# Fitting a Three-Helix Minibinder to a DUF3846 Domain

The target is a DUF3846 domain-containing protein from Lachnospiraceae, and the sequence used here may be only one domain of it. The binder is a 70-residue minibinder built mostly from three helices.

Target sequence: MVKTIKITTGNQISIVELLDWSLKEKAKAIGAEYLEVVRTKRMYDFFGDMVVMLIDDSGFAENKPVNPVASYFYGVDEHGGIIAGDILLGMERSPYNFPLKHPEAVKRLLMERFPSLWEV

Starting binder sequence: SIRRKIKKIIKKLARSGSPQGINLAFQLQEALQQNDEAALAFFRQNYDAIQEALAEYKKRGGDDDDDDDQ

Co-folded model of the target and the binder:
């Protein structure tokens, strides 16, 4: 069992528990067929570590809603590019990724920065 | 598959940030929802505009060029 953070297009943040860190389990958690790993300078500046977004690479093509927090980390206010669908957060040590080291602390940090995020 | 390649193009267009790219992403997505032939027709009809928008995506270090065009 491994834990990480999921952020939905409805701004719901949660710590999710996966059976393992396989591509199948990560993709299942966000309803994706294929994943893409997205890393930006804004994310590094915010987290102070190599935190990455794991996203549905077909999310927009399948008419999934825009993810506001993911699009912010992508830089939508600077270049207009968007990310659609739910996302997971992970760590990267190239070429590998792994679950967040401190999901509870990262969740608190995100909720303080983004008041629109809510949890169950 | 051709459907998979079109979905990747839609993604890149939505990530391009240009107003033309975003509009093309929506139009190509709508065409793909109809069928693969409609999406291919749209792609052919708008090839130059699509390539211009994809260049904006690549400027930001997007995607590793999984589609090798010679």
């Amino acid at each position: 069992m491994v834990k990480t953070i999921k952020i939905t297009t409805g701004n719901q943040i949660s710590i999710v528990e996966l059976l393992d860190w396989s591509l199948k389990e990560k993709a299942k958690a966000i309803g994706a067929e294929y994943l893409e790993v997205v890393r930006t300078k804004r994310m590094y500046d915010f987290f102070g570590d190599m935190v990455v977004m794991l996203i549905d690479d077909s999310g927009f093509a399948e008419n999934k809603p825009v993810n506001p927090v993911a699009s912010y980390f992508y830089g939508v206010d600077e270049h207009g590019g968007i990310i659609a669908g739910d996302i997971l957060l992970g760590m990267e040590r190239s070429p590998y990724n792994f679950p967040l080291k401190h999901p509870e602390a990262v969740k608190r940090l995100l909720m303080e920065r983004f008041p629109s995020l809510w949890e169950v | 598959s051709i459907r998979r390649k079109i979905k990747k193009i839609i993604k890149k267009l939505a990530r391009s940030g240009s107003p033309q790219g975003i509009n093309l992403a929506f139009q190509l997505q709508e065409a793909l929802q109809q069928n693969d032939e409609a999406a291919l027709a749209f792609f052919r009809q708008n090839y130059d505009a699509i390539q211009e928008a994809l260049a904006e995506y690549k400027k930001r270090g997007g995607d590793d060029d999984d589609d090798d065009d010679q």

Every structure and every outcome below was computed by a prediction model, not measured, and real binding may differ.

## The site at the start

In the starting model, the target's Phe60 sat at the center of the contact. Binder residues Ile10 and Ala14 on helix 1 and Ala25 and Phe26 on helix 2 all packed against it. Around this greasy patch lay a charged rim. Binder Arg4 paired with the target's Asp57, Lys7 with Glu62, and both Lys11 and Arg15 with Glu36. Binder Gln29 reached the backbone of Phe60, and Arg60, on helix 3, rested on His79.

Each trial changed one or more binder residues in the reference, meaning the best design so far. A variant became the new reference only if it was predicted to be better.

## Trial 1: Lys11 to Arg

Lys11 sits on helix 1, where it formed a salt bridge with the target's Glu36 and packed against Glu36 and Asp57. The substitution kept the positive charge but swapped lysine's slim amine for arginine's broader, flat group.

Predicted binding verdict, Lys11 to Arg in the binder: worsened. The reference stayed as it was. The model could not place Arg11 with confidence, so its contacts are unknown. Since the charge was unchanged, the difference in size and shape may have mattered.

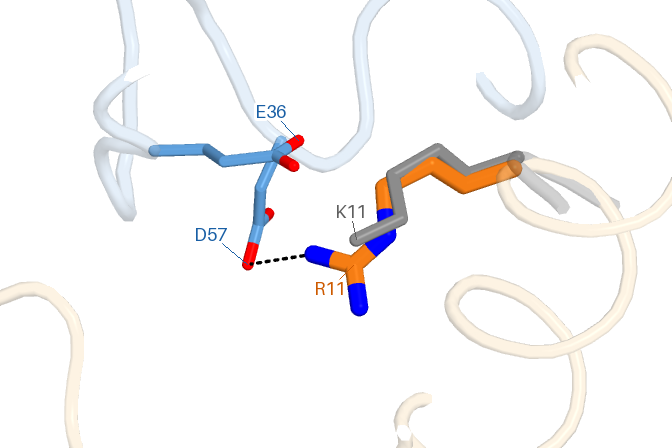
Lys11 to Arg in the binder, with the old side chain in gray, the new one in orange and the target's Glu36 and Asp57 in blue. These views use one predicted model apiece and draw its polar contacts as dashes; a bond that most other predictions lack is treated as absent in the text.

## Trial 2: Phe26 to Trp

Phe26, on helix 2, packed on the target's Phe60, one aromatic ring against another. Tryptophan is also aromatic, but larger.

In the modelled complex, the Phe26 to Trp variant bound less favorably than the reference, which was kept. Trp26 still packed on Phe60, so the listed contacts don't explain the drop. The extra bulk may have fitted less comfortably.

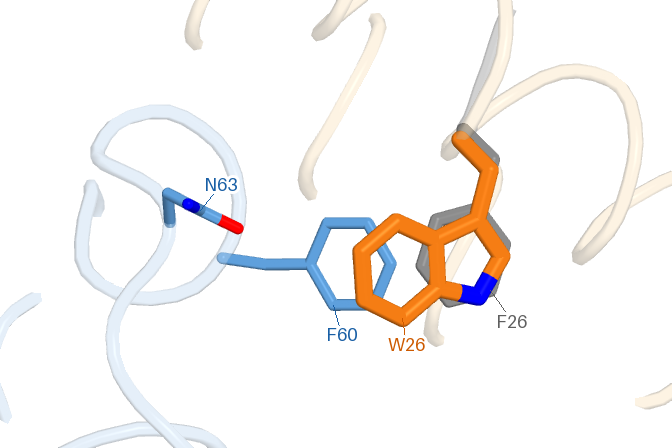
Phe26 to Trp in the binder, shown with the target's Phe60 and Asn63.

## Trial 3: Gly17 to Phe, Phe26 to Val and Gln29 to Thr

This trial combined three substitutions. Gly17, in a loop, made only glancing contact with the target's His79, Gly80 and Gly81. Phe26 packed on Phe60. Gln29, also on helix 2, hydrogen-bonded to the backbone of Phe60 and packed on Ala61 and Asn63.

Following these three changes, the binder was predicted to bind the target much more weakly, and the reference was retained. None of the new side chains had a dependable position in the model. Two of the changes shortened side chains that had been touching the target, which may have cost contact, but the trial cannot say which of the three did the damage.

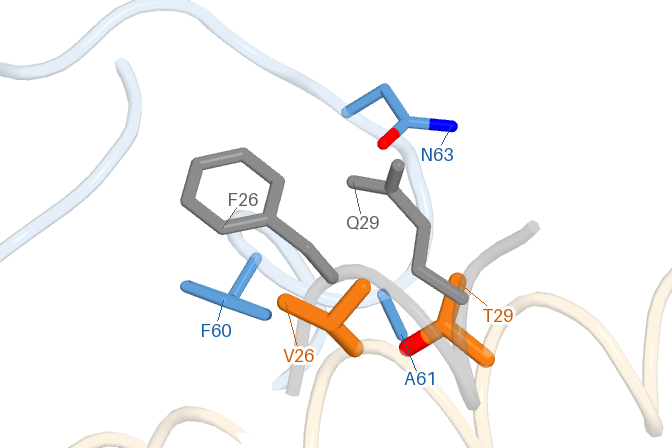
Gln29 to Thr and Phe26 to Val in the binder, shown with the target's Phe60, Ala61 and Asn63.

## Trial 4: Gln29 to Arg

Here Gln29 was changed alone. Its starting contacts were the hydrogen bond to the backbone of Phe60 and the packing on Ala61 and Asn63. Arginine is longer and positively charged, and it can form several hydrogen bonds at once.

One would expect the Gln29 to Arg variant, compared with the reference, to bind the target more tightly. It became the new reference. Arg29 kept all of glutamine's contacts, and added packing on Phe60 and a hydrogen bond to Asn63. The longer side chain probably helped by covering more of the target while staying polar.

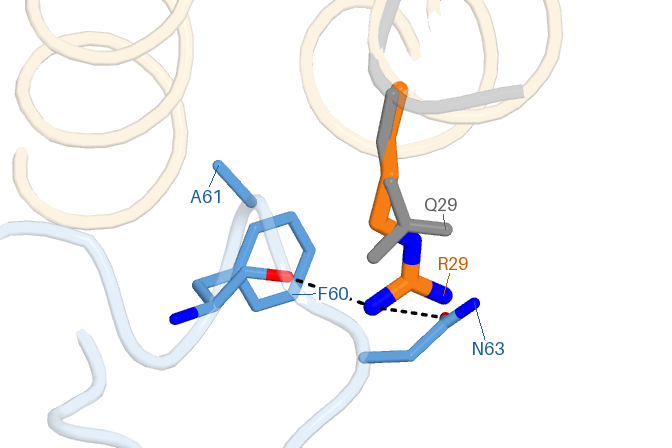
Gln29 to Arg in the binder, shown with the target's Phe60, Ala61 and Asn63.

## Trial 5: Arg29 to Ile

The next substitution replaced the new Arg29, with its two hydrogen bonds and its packing on Phe60, Ala61 and Asn63, with a branched, purely greasy side chain.

Relative to the reference, Arg29 to Ile was predicted to make a far poorer binder of the target, so Arg29 stayed. The model gave no reliable position for Ile29. An isoleucine side chain cannot form hydrogen bonds, so the loss of arginine's polar contacts is a likely part of the cause.

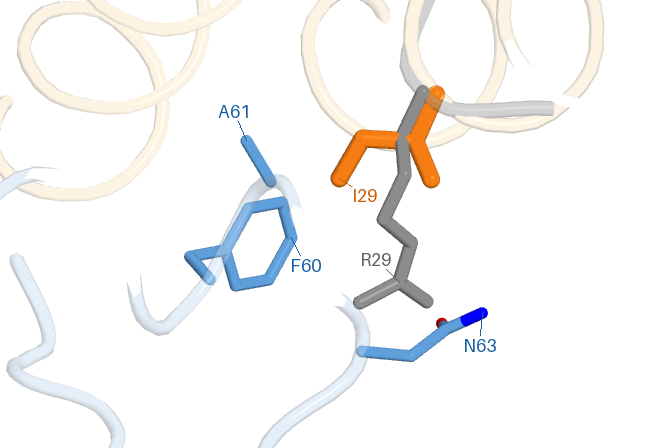
Arg29 to Ile in the binder, with the variant laid onto the earlier design's pose beside the target's Phe60, Ala61 and Asn63.

## Trial 6: Arg4 to Leu

Arg4, near the start of helix 1, packed on the target's Tyr34, formed a salt bridge with Asp57 and hydrogen-bonded to Ser58. Leucine offers a greasy surface but no charge.

Introducing Arg4 to Leu into the binder lowered its predicted affinity for the target, and the reference did not change. Leu4 had only slight contact with Tyr34. Binder Lys11 picked up a salt bridge with Asp57, but this evidently did not make up for the loss. An uncharged side chain next to an acidic residue is the probable weakness.

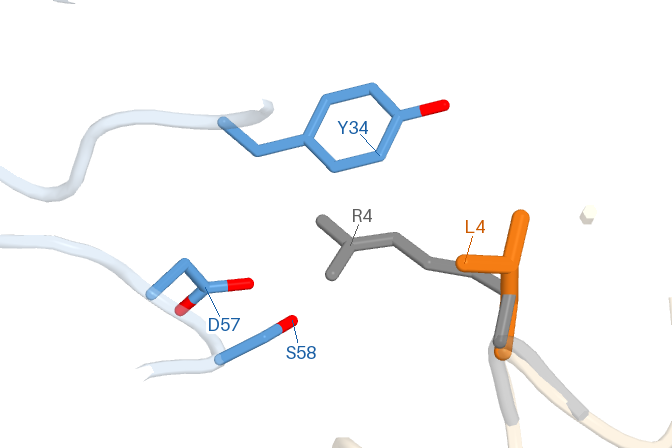
Arg4 to Leu in the binder, shown with the target's Tyr34, Asp57 and Ser58.

## Trial 7: Asp69 to Leu

Asp69 lies in the tail after helix 3, within a run of aspartates, and had no steady contact with the target. The substitution removed one negative charge and put a greasy side chain in its place.

Predicted binding verdict, Asp69 to Leu in the binder: improved. Leu69 was carried forward in the new reference. It made no steady contact with the target either, so the contacts don't explain the gain.

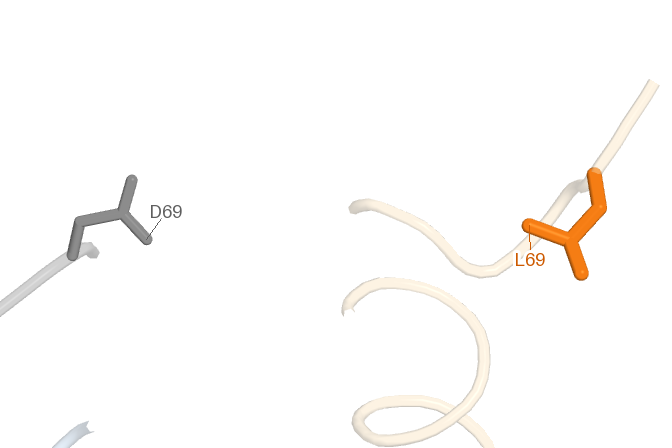
Asp69 to Leu in the binder, with the old binder laid onto the new pose and no target residue close enough to be drawn.

## Trial 8: Arg29 to Gln

This trial put the original glutamine back at position 29, now alongside Leu69. Arg29 was still hydrogen-bonding to the backbone of Phe60 and to Asn63, and packing on Phe60, Ala61 and Asn63.

In the modelled complex, the Arg29 to Gln variant bound far less favorably than the reference, and Arg29 was kept. Gln29 held both hydrogen bonds and the packing on Ala61 and Asn63, losing only the packing on Phe60. That seems a small loss for so large a drop. Arginine's greater length or its charge may contribute in ways the contacts don't show.

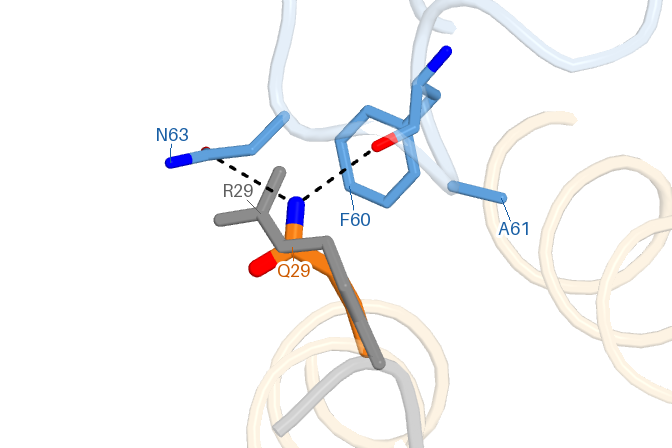
Arg29 to Gln in the binder, shown with the target's Phe60, Ala61 and Asn63.

## Trial 9: Ala14 to Leu

Ala14, on helix 1, packed on the target's Phe60, and its backbone hydrogen-bonded to the backbone of Ile82. Leucine is greasy too, but considerably larger.

Following Ala14 to Leu, the binder was predicted to bind the target much more weakly, and the reference held. Leu14 packed on both Phe60 and Ile82, but the backbone hydrogen bond was gone. Ala25 also lost its packing on Phe60, and Arg60 its packing on His79. The larger side chain may have pushed its neighbors out of place.

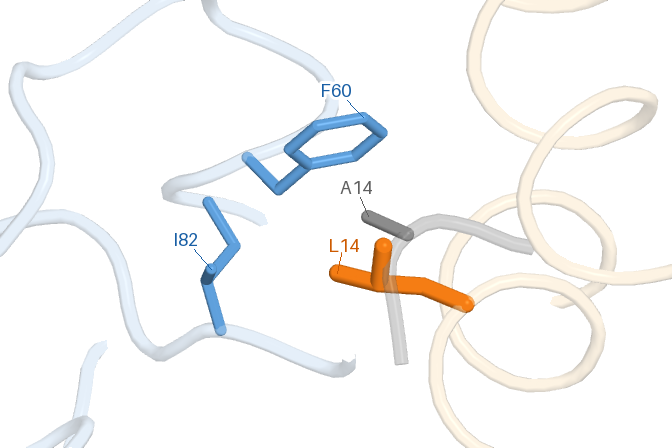
Ala14 to Leu in the binder, shown with the target's Phe60 and Ile82.

## Trial 10: Ala14 to Leu, Asp65 to Asn and Asp66 to Thr

The same leucine was tried again, this time with two changes in the tail. Asp65 and Asp66 had no steady contact with the target, and their replacements are polar but uncharged.

One would expect this triple variant, compared with the reference, to bind the target much more weakly. It was not carried forward. Leu14 again packed on Phe60 and Ile82, and Ala25 again lost Phe60. Ile22 gained packing on Gly80, while Asn65 and Thr66 found no steady contact. Crowding by Leu14 could again be the reason, though the trial does not separate the three changes.

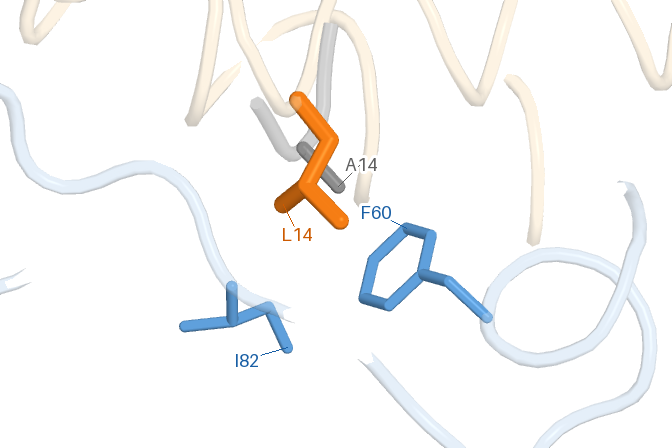
Ala14 to Leu in the binder, from the variant with three substitutions, shown with the target's Phe60 and Ile82.

## Trial 11: Ala14 to Pro

Proline was next at position 14, where alanine packed on Phe60 and shared a backbone hydrogen bond with Ile82.

Relative to the reference, Ala14 to Pro was predicted to make a far poorer binder of the target, so Ala14 remained. Pro14 still packed on Phe60, but the backbone hydrogen bond was lost and the whole pose shifted. Arg15 gained a hydrogen bond to Tyr74, while Arg60 came away from His79. Proline generally fits poorly within a helix, which may account for the disturbance.

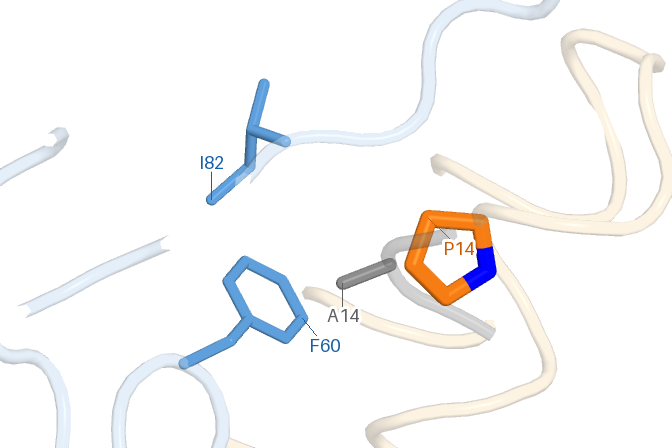
Ala14 to Pro in the binder, shown with the target's Phe60 and Ile82.

## Trial 12: Ala25 to Gln

Ala25, on helix 2, was another small residue packed on the target's Phe60. Glutamine is longer and polar.

Introducing Ala25 to Gln into the binder greatly lowered its predicted affinity for the target, and the reference was unchanged. The model did not settle on a position for Gln25. A larger, polar side chain probably suits this tight, greasy spot badly.

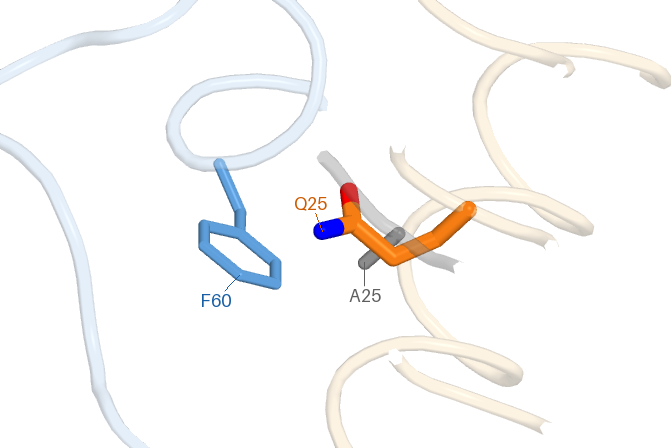
Ala25 to Gln in the binder, shown with the target's Phe60.

## Trial 13: Ala25 to Ile

Isoleucine tested the same position with a side chain that is large but greasy, in place of the alanine resting on Phe60.

Predicted binding verdict, Ala25 to Ile in the binder: worsened. Ala25 stayed in the reference. Ile25 had no steady contact with the target, and both Phe26 and Arg29 lost their packing on Phe60. Arg15 did gain a hydrogen bond to the backbone of Ile82. Greasiness alone was not enough, which suggests that size is a problem here.

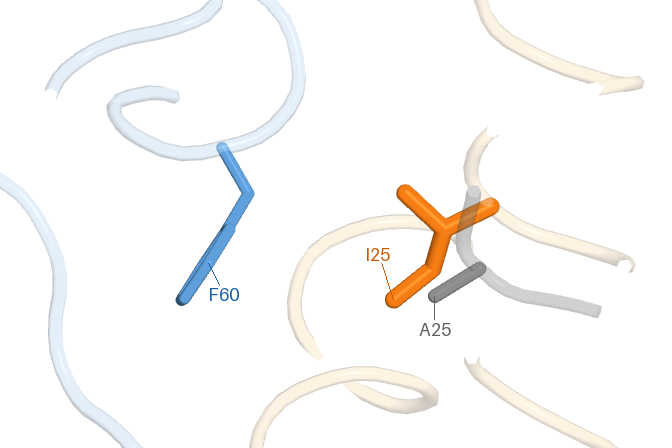
Ala25 to Ile in the binder, shown with the target's Phe60.

## Trial 14: Arg60 to Tyr

Arg60, on helix 3, by now hydrogen-bonded to the target's Tyr74 as well as packing on His79. Tyrosine is aromatic and can hydrogen-bond, but it lacks arginine's positive charge.

In the modelled complex, the Arg60 to Tyr variant bound far less favorably than the reference, which was kept. Tyr60 still packed on His79 but lost the hydrogen bond to Tyr74. That lost polar contact may be part of the reason.

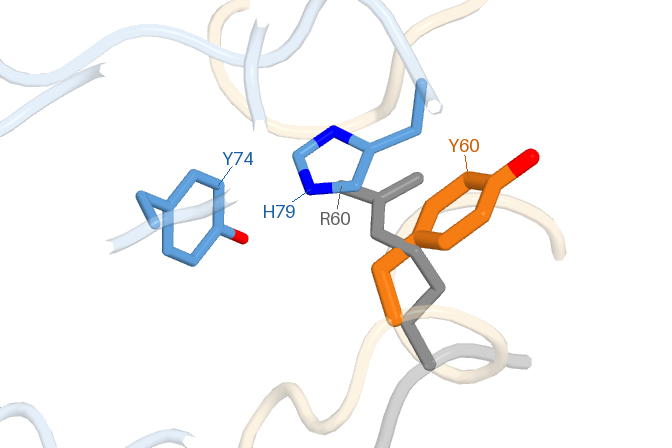
Arg60 to Tyr in the binder, shown with the target's Tyr74 and His79.

## Trial 15: Asp65 to Asn, Asp66 to Thr and Asp67 to Gln

Three neighboring aspartates in the tail, none in steady contact with the target, were replaced together by polar, uncharged residues.

Following these changes, the binder was predicted to bind the target more strongly, and all three entered the new reference. The tail now lay along a strand of the target. The backbones of Asn65 and Gln67 hydrogen-bonded to those of Arg39 and Val37. Asn65 packed on Thr40, Thr66 hydrogen-bonded to Glu36 and packed on Glu36 and Val38, and Gln67 hydrogen-bonded to Arg39. Leu69 now packed on Leu23. Ala14 lost its backbone hydrogen bond with Ile82, and Asp68 came close to Glu36 and Asp57, which are also negative. Removing negative charge near Glu36 probably helped, but the three substitutions cannot be ranked.

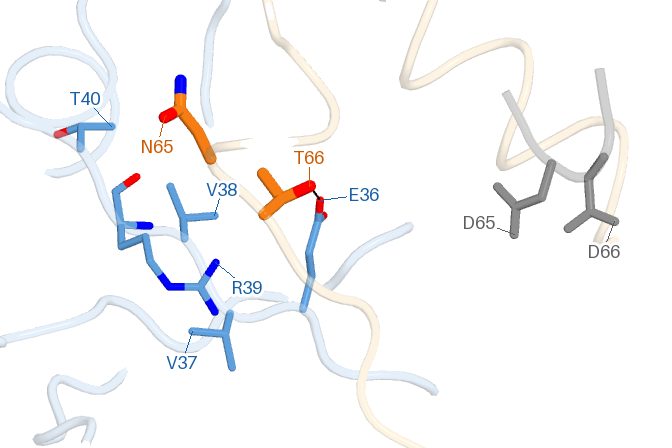
Asp65 to Asn and Asp66 to Thr in the binder, with the old binder laid onto the new pose beside the target's Glu36, Val37, Val38, Arg39 and Thr40.

## Trial 16: Arg29 to Phe

The last substitution returned to Arg29, which still hydrogen-bonded to Asn63 and the backbone of Phe60 while packing on Phe60, Ala61 and Asn63. Phenylalanine offered an aromatic ring instead.

One would expect the Arg29 to Phe variant, compared with the reference, to bind the target much more weakly. It was not adopted. Phe29 packed on Ala61 and Asn63 but made neither hydrogen bond. The pose shifted, and the tail lost Asn65's contacts with Arg39 and Thr40 and Thr66's hydrogen bond to Glu36. A greasy ring probably cannot replace arginine's polar reach here.

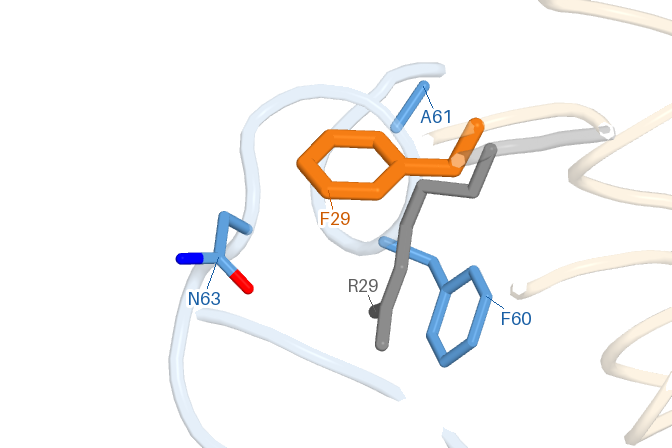
Arg29 to Phe in the binder, shown with the target's Phe60, Ala61 and Asn63.

## The best design

The overall best was the variant from trial 15, predicted to bind far better than the start. It carries Arg29, Asn65, Thr66, Gln67 and Leu69.

Final binder sequence: SIRRKIKKIIKKLARSGSPQGINLAFQLREALQQNDEAALAFFRQNYDAIQEALAEYKKRGGDDNTQDLQ

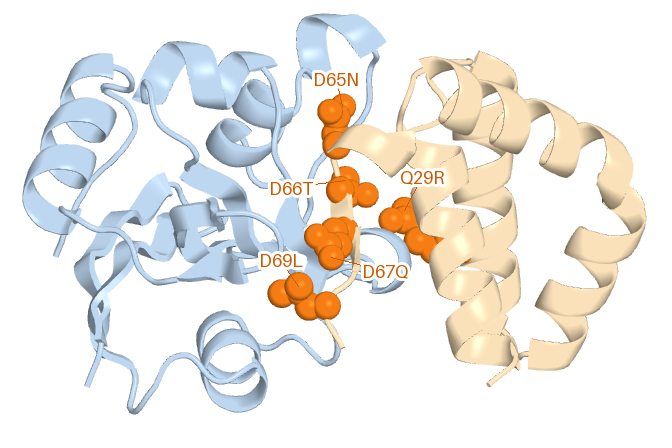
The whole final complex, with the target in pale blue, the binder in pale orange and the side chains that differ from the start as orange spheres.

## What this target wants from a binder

The predictions favor a compact, greasy contact around the target's Phe60. Binder positions 14 and 25 call for alanine: leucine and proline fared badly at 14, as did glutamine and isoleucine at 25. Position 26 favored phenylalanine over tryptophan, while valine there was tried only alongside other changes.

Around that center, the predictions favor long, positively charged side chains. Arginine suited position 4, beside the target's Asp57, and position 60, beside Tyr74 and His79. Lysine did better than arginine at position 11, near Glu36, so charge alone does not settle the choice. Position 29 favored arginine most clearly. Glutamine, isoleucine and phenylalanine were all predicted to be worse there, even though glutamine kept both hydrogen bonds. Lys7, Ile10 and Arg15 also touch the target in the final model, but they were never varied.

The tail is best kept low in negative charge and able to pair with the target's strand from Leu35 to Thr40. Asn65, Thr66 and Gln67 did this as a group, though their separate contributions are unknown. Leu69 was favored before it touched anything, and in the final model it packs on Leu23, Leu35 and Val37. Asp68 still sits near Glu36 and Asp57, an untested position where a neutral or positive residue might be worth trying.

The main things to avoid, according to these predictions, are bulk at positions 14 and 25, greasy replacements for the arginines at 4 and 29, and a tail crowded with aspartates beside the target's own acids.